# Substitutions in a nanobody designed against a barstar domain

The target is a barstar (barnase inhibitor) domain-containing protein from Micrococcales, possibly a single domain of it: MTTDWIAMPGSPTLEEKSEPYLVRASESGHLRQFLSSAGASVVDVDLGDSTSLVDVVGVLREGLEFPSWCGSGWDAVHDAFPELRAAWPLPLAIVVAGLPKLMAAKPHLALNTVLGLSRLCEEFSIAGDQVLVFYVGDRWDD

The starting nanobody (VHH) is: QVQLVESGGGLVQPGRSLRLSCAASGYKSRKATMAWYRQAPGKQRELVASITGSGSTEYADSVKGRFTISRDNGKNTVYLQMNSLKPEDTAVYYCNVQSRNYWGQGTQVTVSS

The predicted pose of the binder on its target:
């Protein structure tokens, strides 16, 4: 996980950036403008009250409108992730709030969430569609 | 069928206020991020304000302190209170559901003496 937070470019491309995409809260409006220019749909997910894997999966399940058969673990999220093609216009940007608070309280859960979502988005994008994740918040390394 | 209907636009003098409304039908928007965009002639459509399902708001720098976005989930409606209007605010204002790319038809706001 990088310690440097990025300023969003004025361009609709992220070619110069690498995951995880960490965006300062003050840049959230520029992020939305960038995503709109790129033709992306935007879904907001807030991790802020999460304290367990079940909480994180629950927040994702609700925000991404996963099917009712989606259980409470990462395997369930993995199985449900392809359903995003039917649920949302693509490309899709998932804008995640609350990572800094989760990192402070449960750093292993926070890191596993970032890594899990990165893997799922990479697997998703191999088929030629695109799902990206952006983490909006204040820096935790200050 | 999903429809977003904007209202509240009009012609007003500089320094006055308007309140735009966007009523959604056929779609419950309580969790979706709703946004107002505007497009002036010859310019790209730009984000004005957004509000998430949890109530977090963002504003373009050009409108901070003058405009307020709010929502009433019981009425499935999003509002834009526009105070201290300037000629530069003249545009067609569009309501948008960001997760579904649903757009309204737009409402004209003209600020002129």
């Amino acid at each position: 996980m990088t310690t440097d937070w990025i300023a969003m470019p004025g361009s609709p491309t992220l070619e110069e950036k690498s995951e995880p995409y960490l965006v300062r809260a003050s840049e959230s409006g520029h992020l939305r403008q960038f995503l709109s220019s790129a033709g992306a749909s935007v879904v907001d997910v807030d991790l802020g009250d999460s304290t367990s894997l079940v909480d994180v999966v629950g927040v994702l399940r609700e925000g991404l409108e996963f099917p009712s058969w989606c259980g409470s673990g990462w395997d369930a999220v993995h199985d449900a992730f392809p359903e995003l093609r039917a649920a949302w216009p693509l490309p899709l940007a998932i804008v995640v709030a609350g990572l800094p608070k989760l990192m402070a309280a449960k750093p292993h859960l926070a890191l596993n969430t970032v890594l899990g979502l990165s893997r799922l988005c990479e697997e998703f994008s191999i088929a030629g569609d695109q799902v990206l994740v952006f983490y909006v918040g204040d820096r935790w390394d200050d | 069928q999903v429809q977003l209907v904007e209202s509240g636009g009009g012609l007003v003098q500089p320094g006055r206020s308007l309140r735009l409304s966007c009523a959604a039908s056929g779609y419950k928007s309580r969790k979706a991020t709703m946004a107002w965009y505007r497009q002036a002639p010859g310019k790209q459509r730009e984000l004005v304000a957004s509000i998430t399902g949890s109530g977090s708001t963002e504003y373009a720098d050009s409108v901070k302190g003058r405009f307020t976005i709010s929502r009433d989930n019981g009425k499935n409606t999003v509002y834009l209170q526009m105070n201290s209007l300037k000629p530069e605010d003249t545009a067609v204002y569009y309501c948008n559901v960001q997760s579904r790319n649903y757009w309204g038809q737009g409402t004209q706001v003209t600020v002129s003496s």

Numbering runs sequentially along each chain, without an antibody scheme. Every structure and change in binding here is a prediction, not a measurement.

## The site

The site centres on a target strand running from Ser41 to Asp46. Beside it lies a helix carrying Ser28, Arg32, Gln33 and Ser36, while Glu62, Glu65, Ala87 and Trp88 extend the surface.

The nanobody's CDR3 loop pairs with the strand, backbone to backbone, at target Val42. CDR1 and CDR2 both reach target Asp44, and framework residues rest against the helix. Each trial makes one substitution in the parent sequence, meaning the best design so far, and is compared with it.

## Trial 1: Ser99→Leu

Ser99→Leu, in CDR3, is predicted to weaken binding greatly. The serine lies against target Trp88 while its backbone hydrogen-bonds to that of target Val42. With leucine, no reliable binding arrangement emerges. Leucine has the same backbone groups, so a likely cause is that its bulk holds the chains apart.

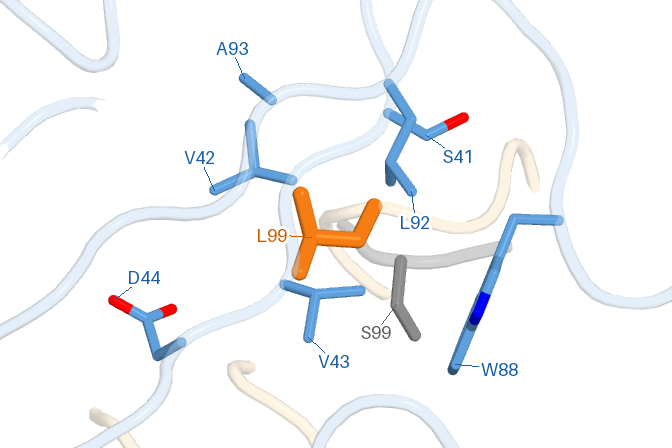
Ser99→Leu overlaid on the parent pose near target Val42 and Trp88, with the old side chain gray, the new one orange and target residues blue. These views use one predicted model apiece and draw its polar contacts as dashes; some don't hold up in repeat predictions, and the text doesn't count them.

## Trial 2: Ser99→Tyr

For Ser99→Tyr, the predicted effect is strongly negative. An aromatic ring could in principle stack on target Trp88, but the nanobody can no longer be placed with confidence. Together with leucine, this suggests there is little room beside the paired backbones.

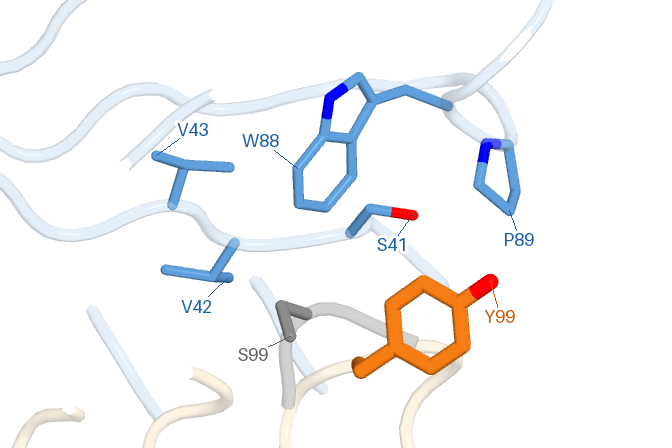
Ser99→Tyr with target Val42, Trp88 and Pro89.

## Trial 3: Arg100→Leu

Arg100→Leu, also in CDR3, is predicted to weaken binding sharply. Arginine forms a salt bridge with target Glu65, hydrogen-bonds to the backbone of Ala87 and rests on Trp88. The variant's placement is uncertain. Leucine offers a nonpolar surface but neither charge nor side-chain hydrogen bonds, which probably accounts for the loss.

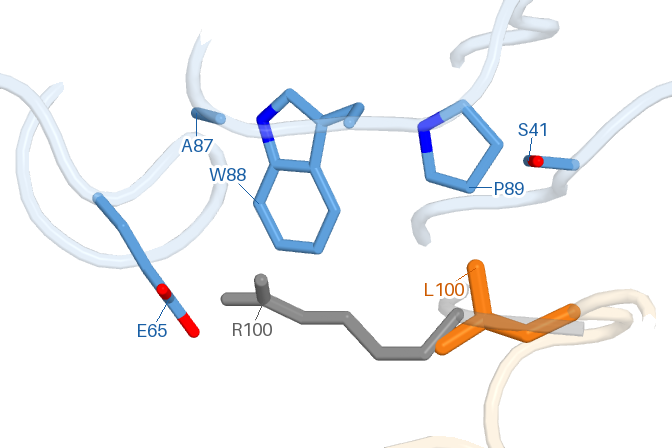
Arg100→Leu overlaid on the parent pose, with target Glu65, Ala87 and Trp88.

## Trial 4: Asn101→Tyr

Asn101→Tyr has a large negative predicted effect. This CDR3 asparagine hydrogen-bonds to target Ser41, whereas the tyrosine variant gives no dependable complex. The ring may be too large here, and it would hold its polar group much farther out.

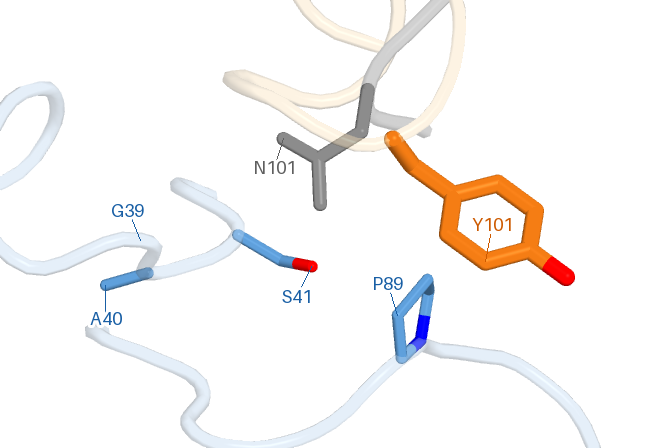
Asn101→Tyr beside target Ala40, Ser41 and Pro89.

## Trial 5: Thr33→Pro

In CDR1, Thr33→Pro is predicted to weaken binding severely. Threonine hydrogen-bonds to target Asp44, and with proline the binding geometry is unresolved. Proline cannot donate a hydrogen bond and also constrains the backbone, so either property could be responsible.

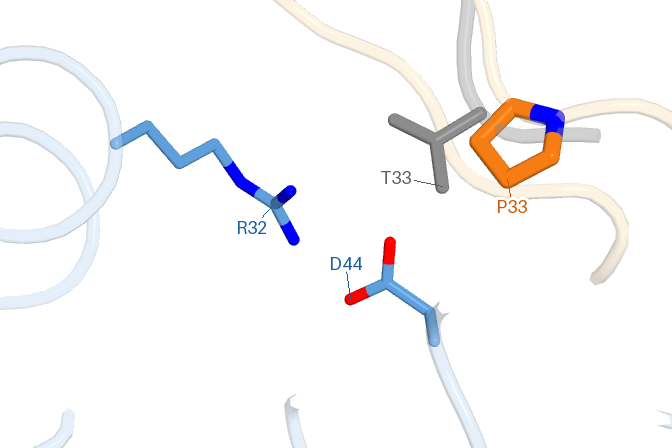
Thr33→Pro overlaid on the parent pose, with target Arg32 and Asp44.

## Trial 6: Gln98→Asp

The predicted effect of Gln98→Asp is strongly negative. This CDR3 glutamine hydrogen-bonds to target Arg32 and pairs its backbone with target Val42. Aspartate might seem a natural partner for arginine, yet no convincing arrangement results. It may be too short, or its charge may be unwelcome near target Asp44.

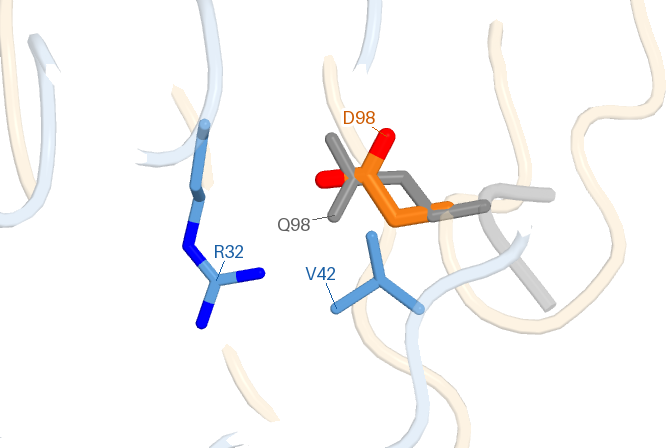
Gln98→Asp with target Arg32 and Val42.

## Trial 7: Gln98→Glu

Gln98→Glu is likewise predicted to weaken binding greatly. The variant cannot be positioned reliably enough to trace contacts with target Arg32 or Val42. Since glutamate matches glutamine's length, reach alone cannot explain both acids. More likely, the position needs a neutral amide, which can donate hydrogen bonds as well as accept them.

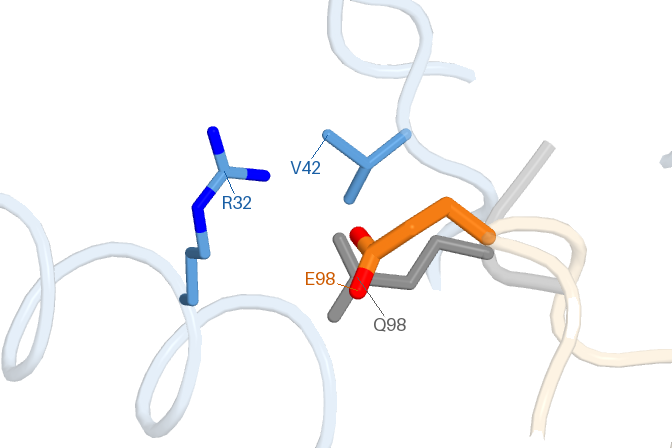
Gln98→Glu overlaid on the parent pose, with target Arg32 and Val42.

## Trial 8: Thr33→Ile

With Thr33→Ile, the predicted effect is large and negative. Isoleucine keeps threonine's branching but has no hydroxyl to offer target Asp44, and the modelled complex becomes unreliable. Because isoleucine lacks proline's ring constraint, the missing hydrogen bond becomes a plausible shared cause.

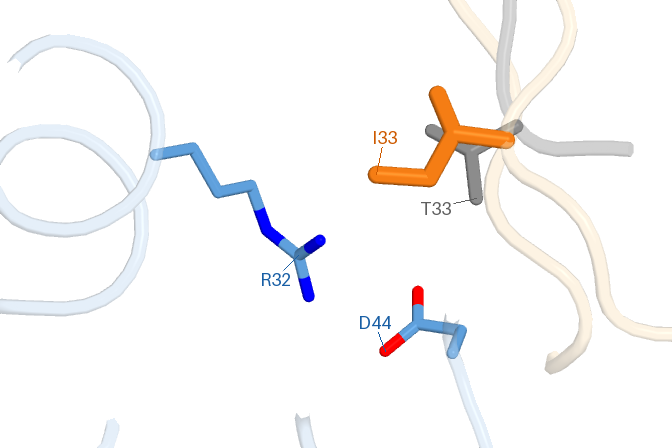
Thr33→Ile near target Arg32 and Asp44.

## Trial 9: Thr33→Tyr

Thr33→Tyr is predicted to weaken binding drastically. No trustworthy contacts replace the bond to target Asp44. Tyrosine does have a hydroxyl, but at the far end of a ring, so the substitutions here together suggest a need for a donor on a short side chain. The starting design remains the parent sequence.

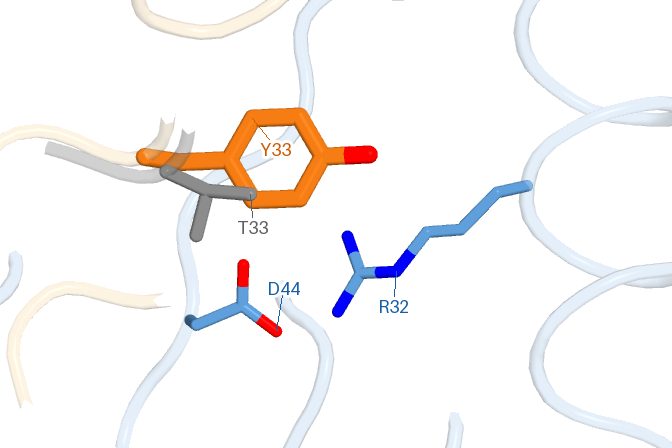
Thr33→Tyr overlaid on the parent pose, with target Arg32 and Asp44.

## Trial 10: Lys31→Ser

Lys31→Ser, in CDR1, is predicted to strengthen binding. Lysine lies against target Glu62 and forms a salt bridge with it. Serine still touches Glu62 but hydrogen-bonds to its backbone instead. Elsewhere, nanobody Tyr27 gains a hydrogen bond to target Glu65, while nanobody Leu47 loses contact with target Gly29.

A salt bridge made by a flexible lysine is often worth little, since water competes for both charges. The shorter serine may let CDR1 settle more favorably. Ser31 joins the parent sequence.

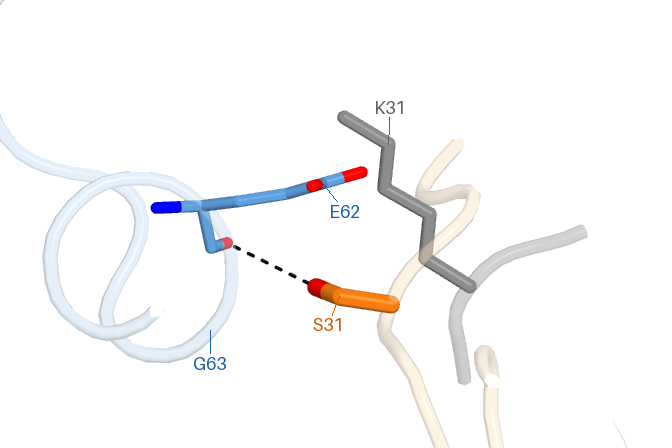
Lys31→Ser beside target Glu62 and Gly63.

## Trial 11: Ser54→Tyr

For Ser54→Tyr, in CDR2, the predicted effect is positive. Serine only grazes target Asp46, whereas tyrosine lies across Asp44, Val45 and Asp46. Nanobody Glu58 also gains a salt bridge to target Arg32. The ring probably helps by covering a stretch of strand that serine leaves mostly unused. Tyr54 is carried forward with Ser31.

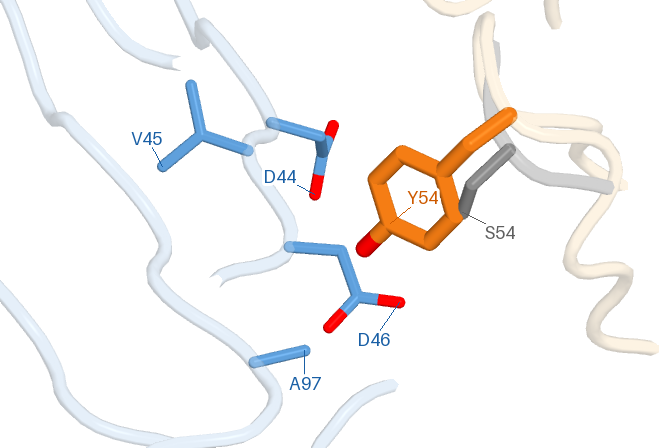
Ser54→Tyr with target Asp44, Val45 and Asp46.

## Trial 12: Glu58→Lys

Glu58→Lys, in CDR2, is predicted to weaken binding greatly. In the parent sequence, glutamate touches and hydrogen-bonds to target Ser28, and it pairs with the charge of target Arg32. The lysine variant has no well-defined placement, plausibly because its positive charge repels that arginine.

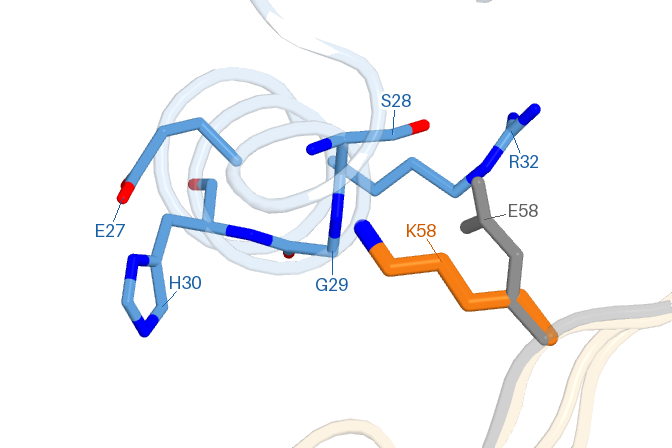
Glu58→Lys overlaid on the parent pose, with target Ser28, Gly29 and Arg32.

## Trial 13: Gln98→Glu

Gln98→Glu, now alongside Ser31 and Tyr54, again has a strongly negative predicted effect. Glutamine's bonds to target Arg32 and Val42 give way to an uncertain complex. The gains in the other loops apparently cannot offset an acid here.

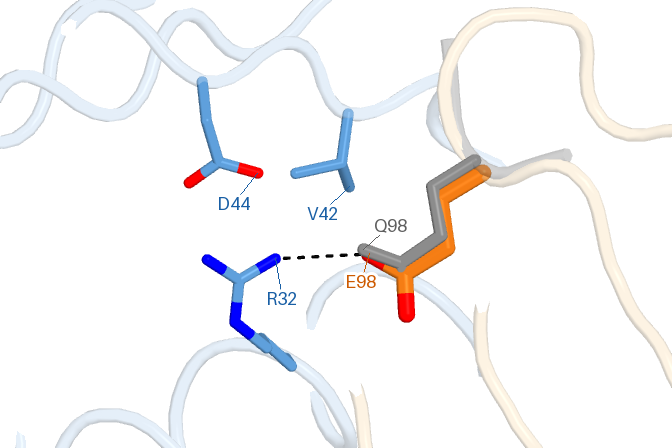
Gln98→Glu with target Arg32, Val42 and Asp44.

## Trial 14: Thr52→Ile

Thr52→Ile, in CDR2, is predicted to weaken binding. Threonine rests against target Asp44, and isoleucine keeps that contact while also reaching target Arg32. However, nanobody Ser31 loses its hydrogen bond to the backbone of target Glu62. The larger side chain may shift the neighbouring loop, so that extra contact in one place costs more in another. Thr52 stays.

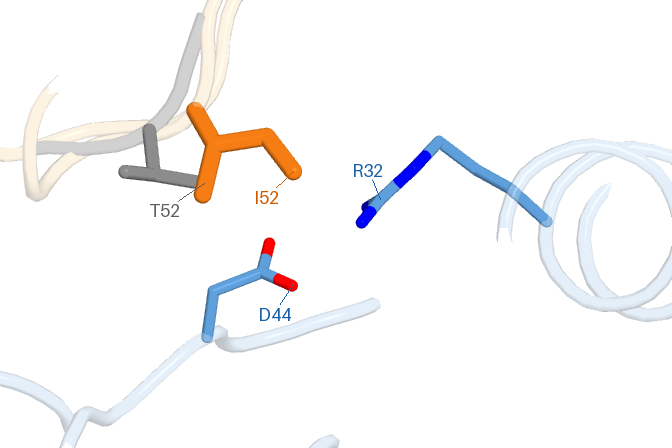
Thr52→Ile near target Arg32 and Asp44.

## Trial 15: Glu58→Ile

Glu58→Ile leaves predicted binding about unchanged. Isoleucine lies against target Ser28 and Arg32 without glutamate's hydrogen bond or salt bridge. Negative charge therefore seems dispensable, perhaps because nonpolar contact compensates. This also suggests that lysine's penalty comes from what it introduces more than from the lost bridge. The parent sequence keeps Glu58.

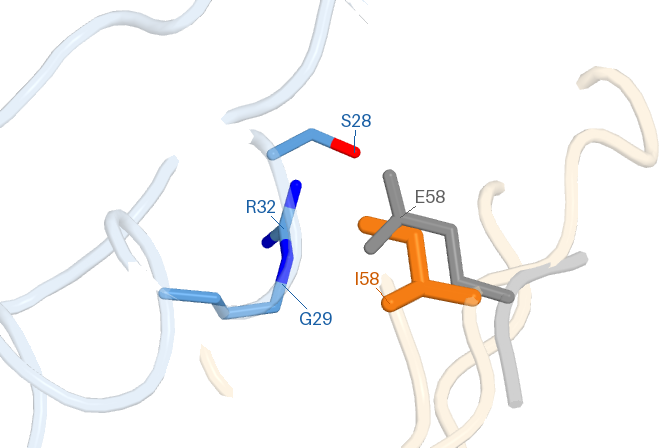
Glu58→Ile with target Ser28, Gly29 and Arg32.

## Trial 16: Glu58→Asp

The predicted effect of Glu58→Asp is roughly neutral. Aspartate preserves the hydrogen bond to target Ser28 and the salt bridge to Arg32, and it sits against both residues and Gly29. The added contact brings no evident benefit, and Glu58 is retained.

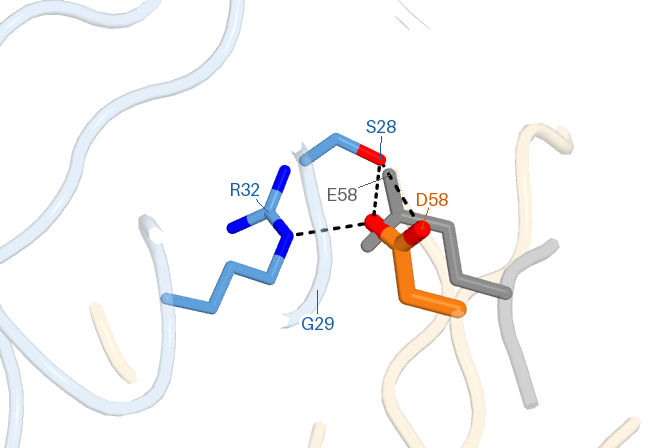
Glu58→Asp with target Ser28, Gly29 and Arg32.

## The resulting design

The best design overall combines Lys31→Ser and Ser54→Tyr: QVQLVESGGGLVQPGRSLRLSCAASGYKSRSATMAWYRQAPGKQRELVASITGYGSTEYADSVKGRFTISRDNGKNTVYLQMNSLKPEDTAVYYCNVQSRNYWGQGTQVTVSS

It is predicted to bind far better than the starting nanobody, although confidence in its modelled interface is only moderate.

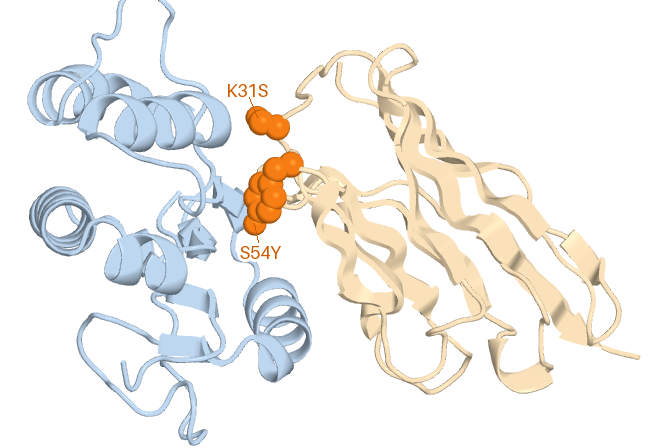
The final complex, with the target pale blue, the nanobody pale orange and the side chains from Lys31→Ser and Ser54→Tyr as orange spheres.

## What this target wants from a binder

The predictions favor a CDR3 paired with the target backbone at Val42. On the nanobody, that means a neutral amide at 98 facing target Arg32, a small residue at 99 beside target Trp88, and arginine at 100 reaching target Glu65 and Ala87. Asparagine is preferred to tyrosine at 101, though its bond to target Ser41 is not seen in the final model.

In CDR1, they favor short hydroxyl side chains, with Ser31 at the backbone of target Glu62 and Thr33 at target Asp44. In CDR2, they favor a compact Thr52 and an aromatic Tyr54 lying along the target strand. Position 58 is more forgiving and accepts glutamate, aspartate or isoleucine.

The predictions argue against acids at nanobody position 98, bulky residues at 99 or 101, leucine at 100, isoleucine at 52, lysine at 58, and loss of the short hydrogen-bond donor at 33.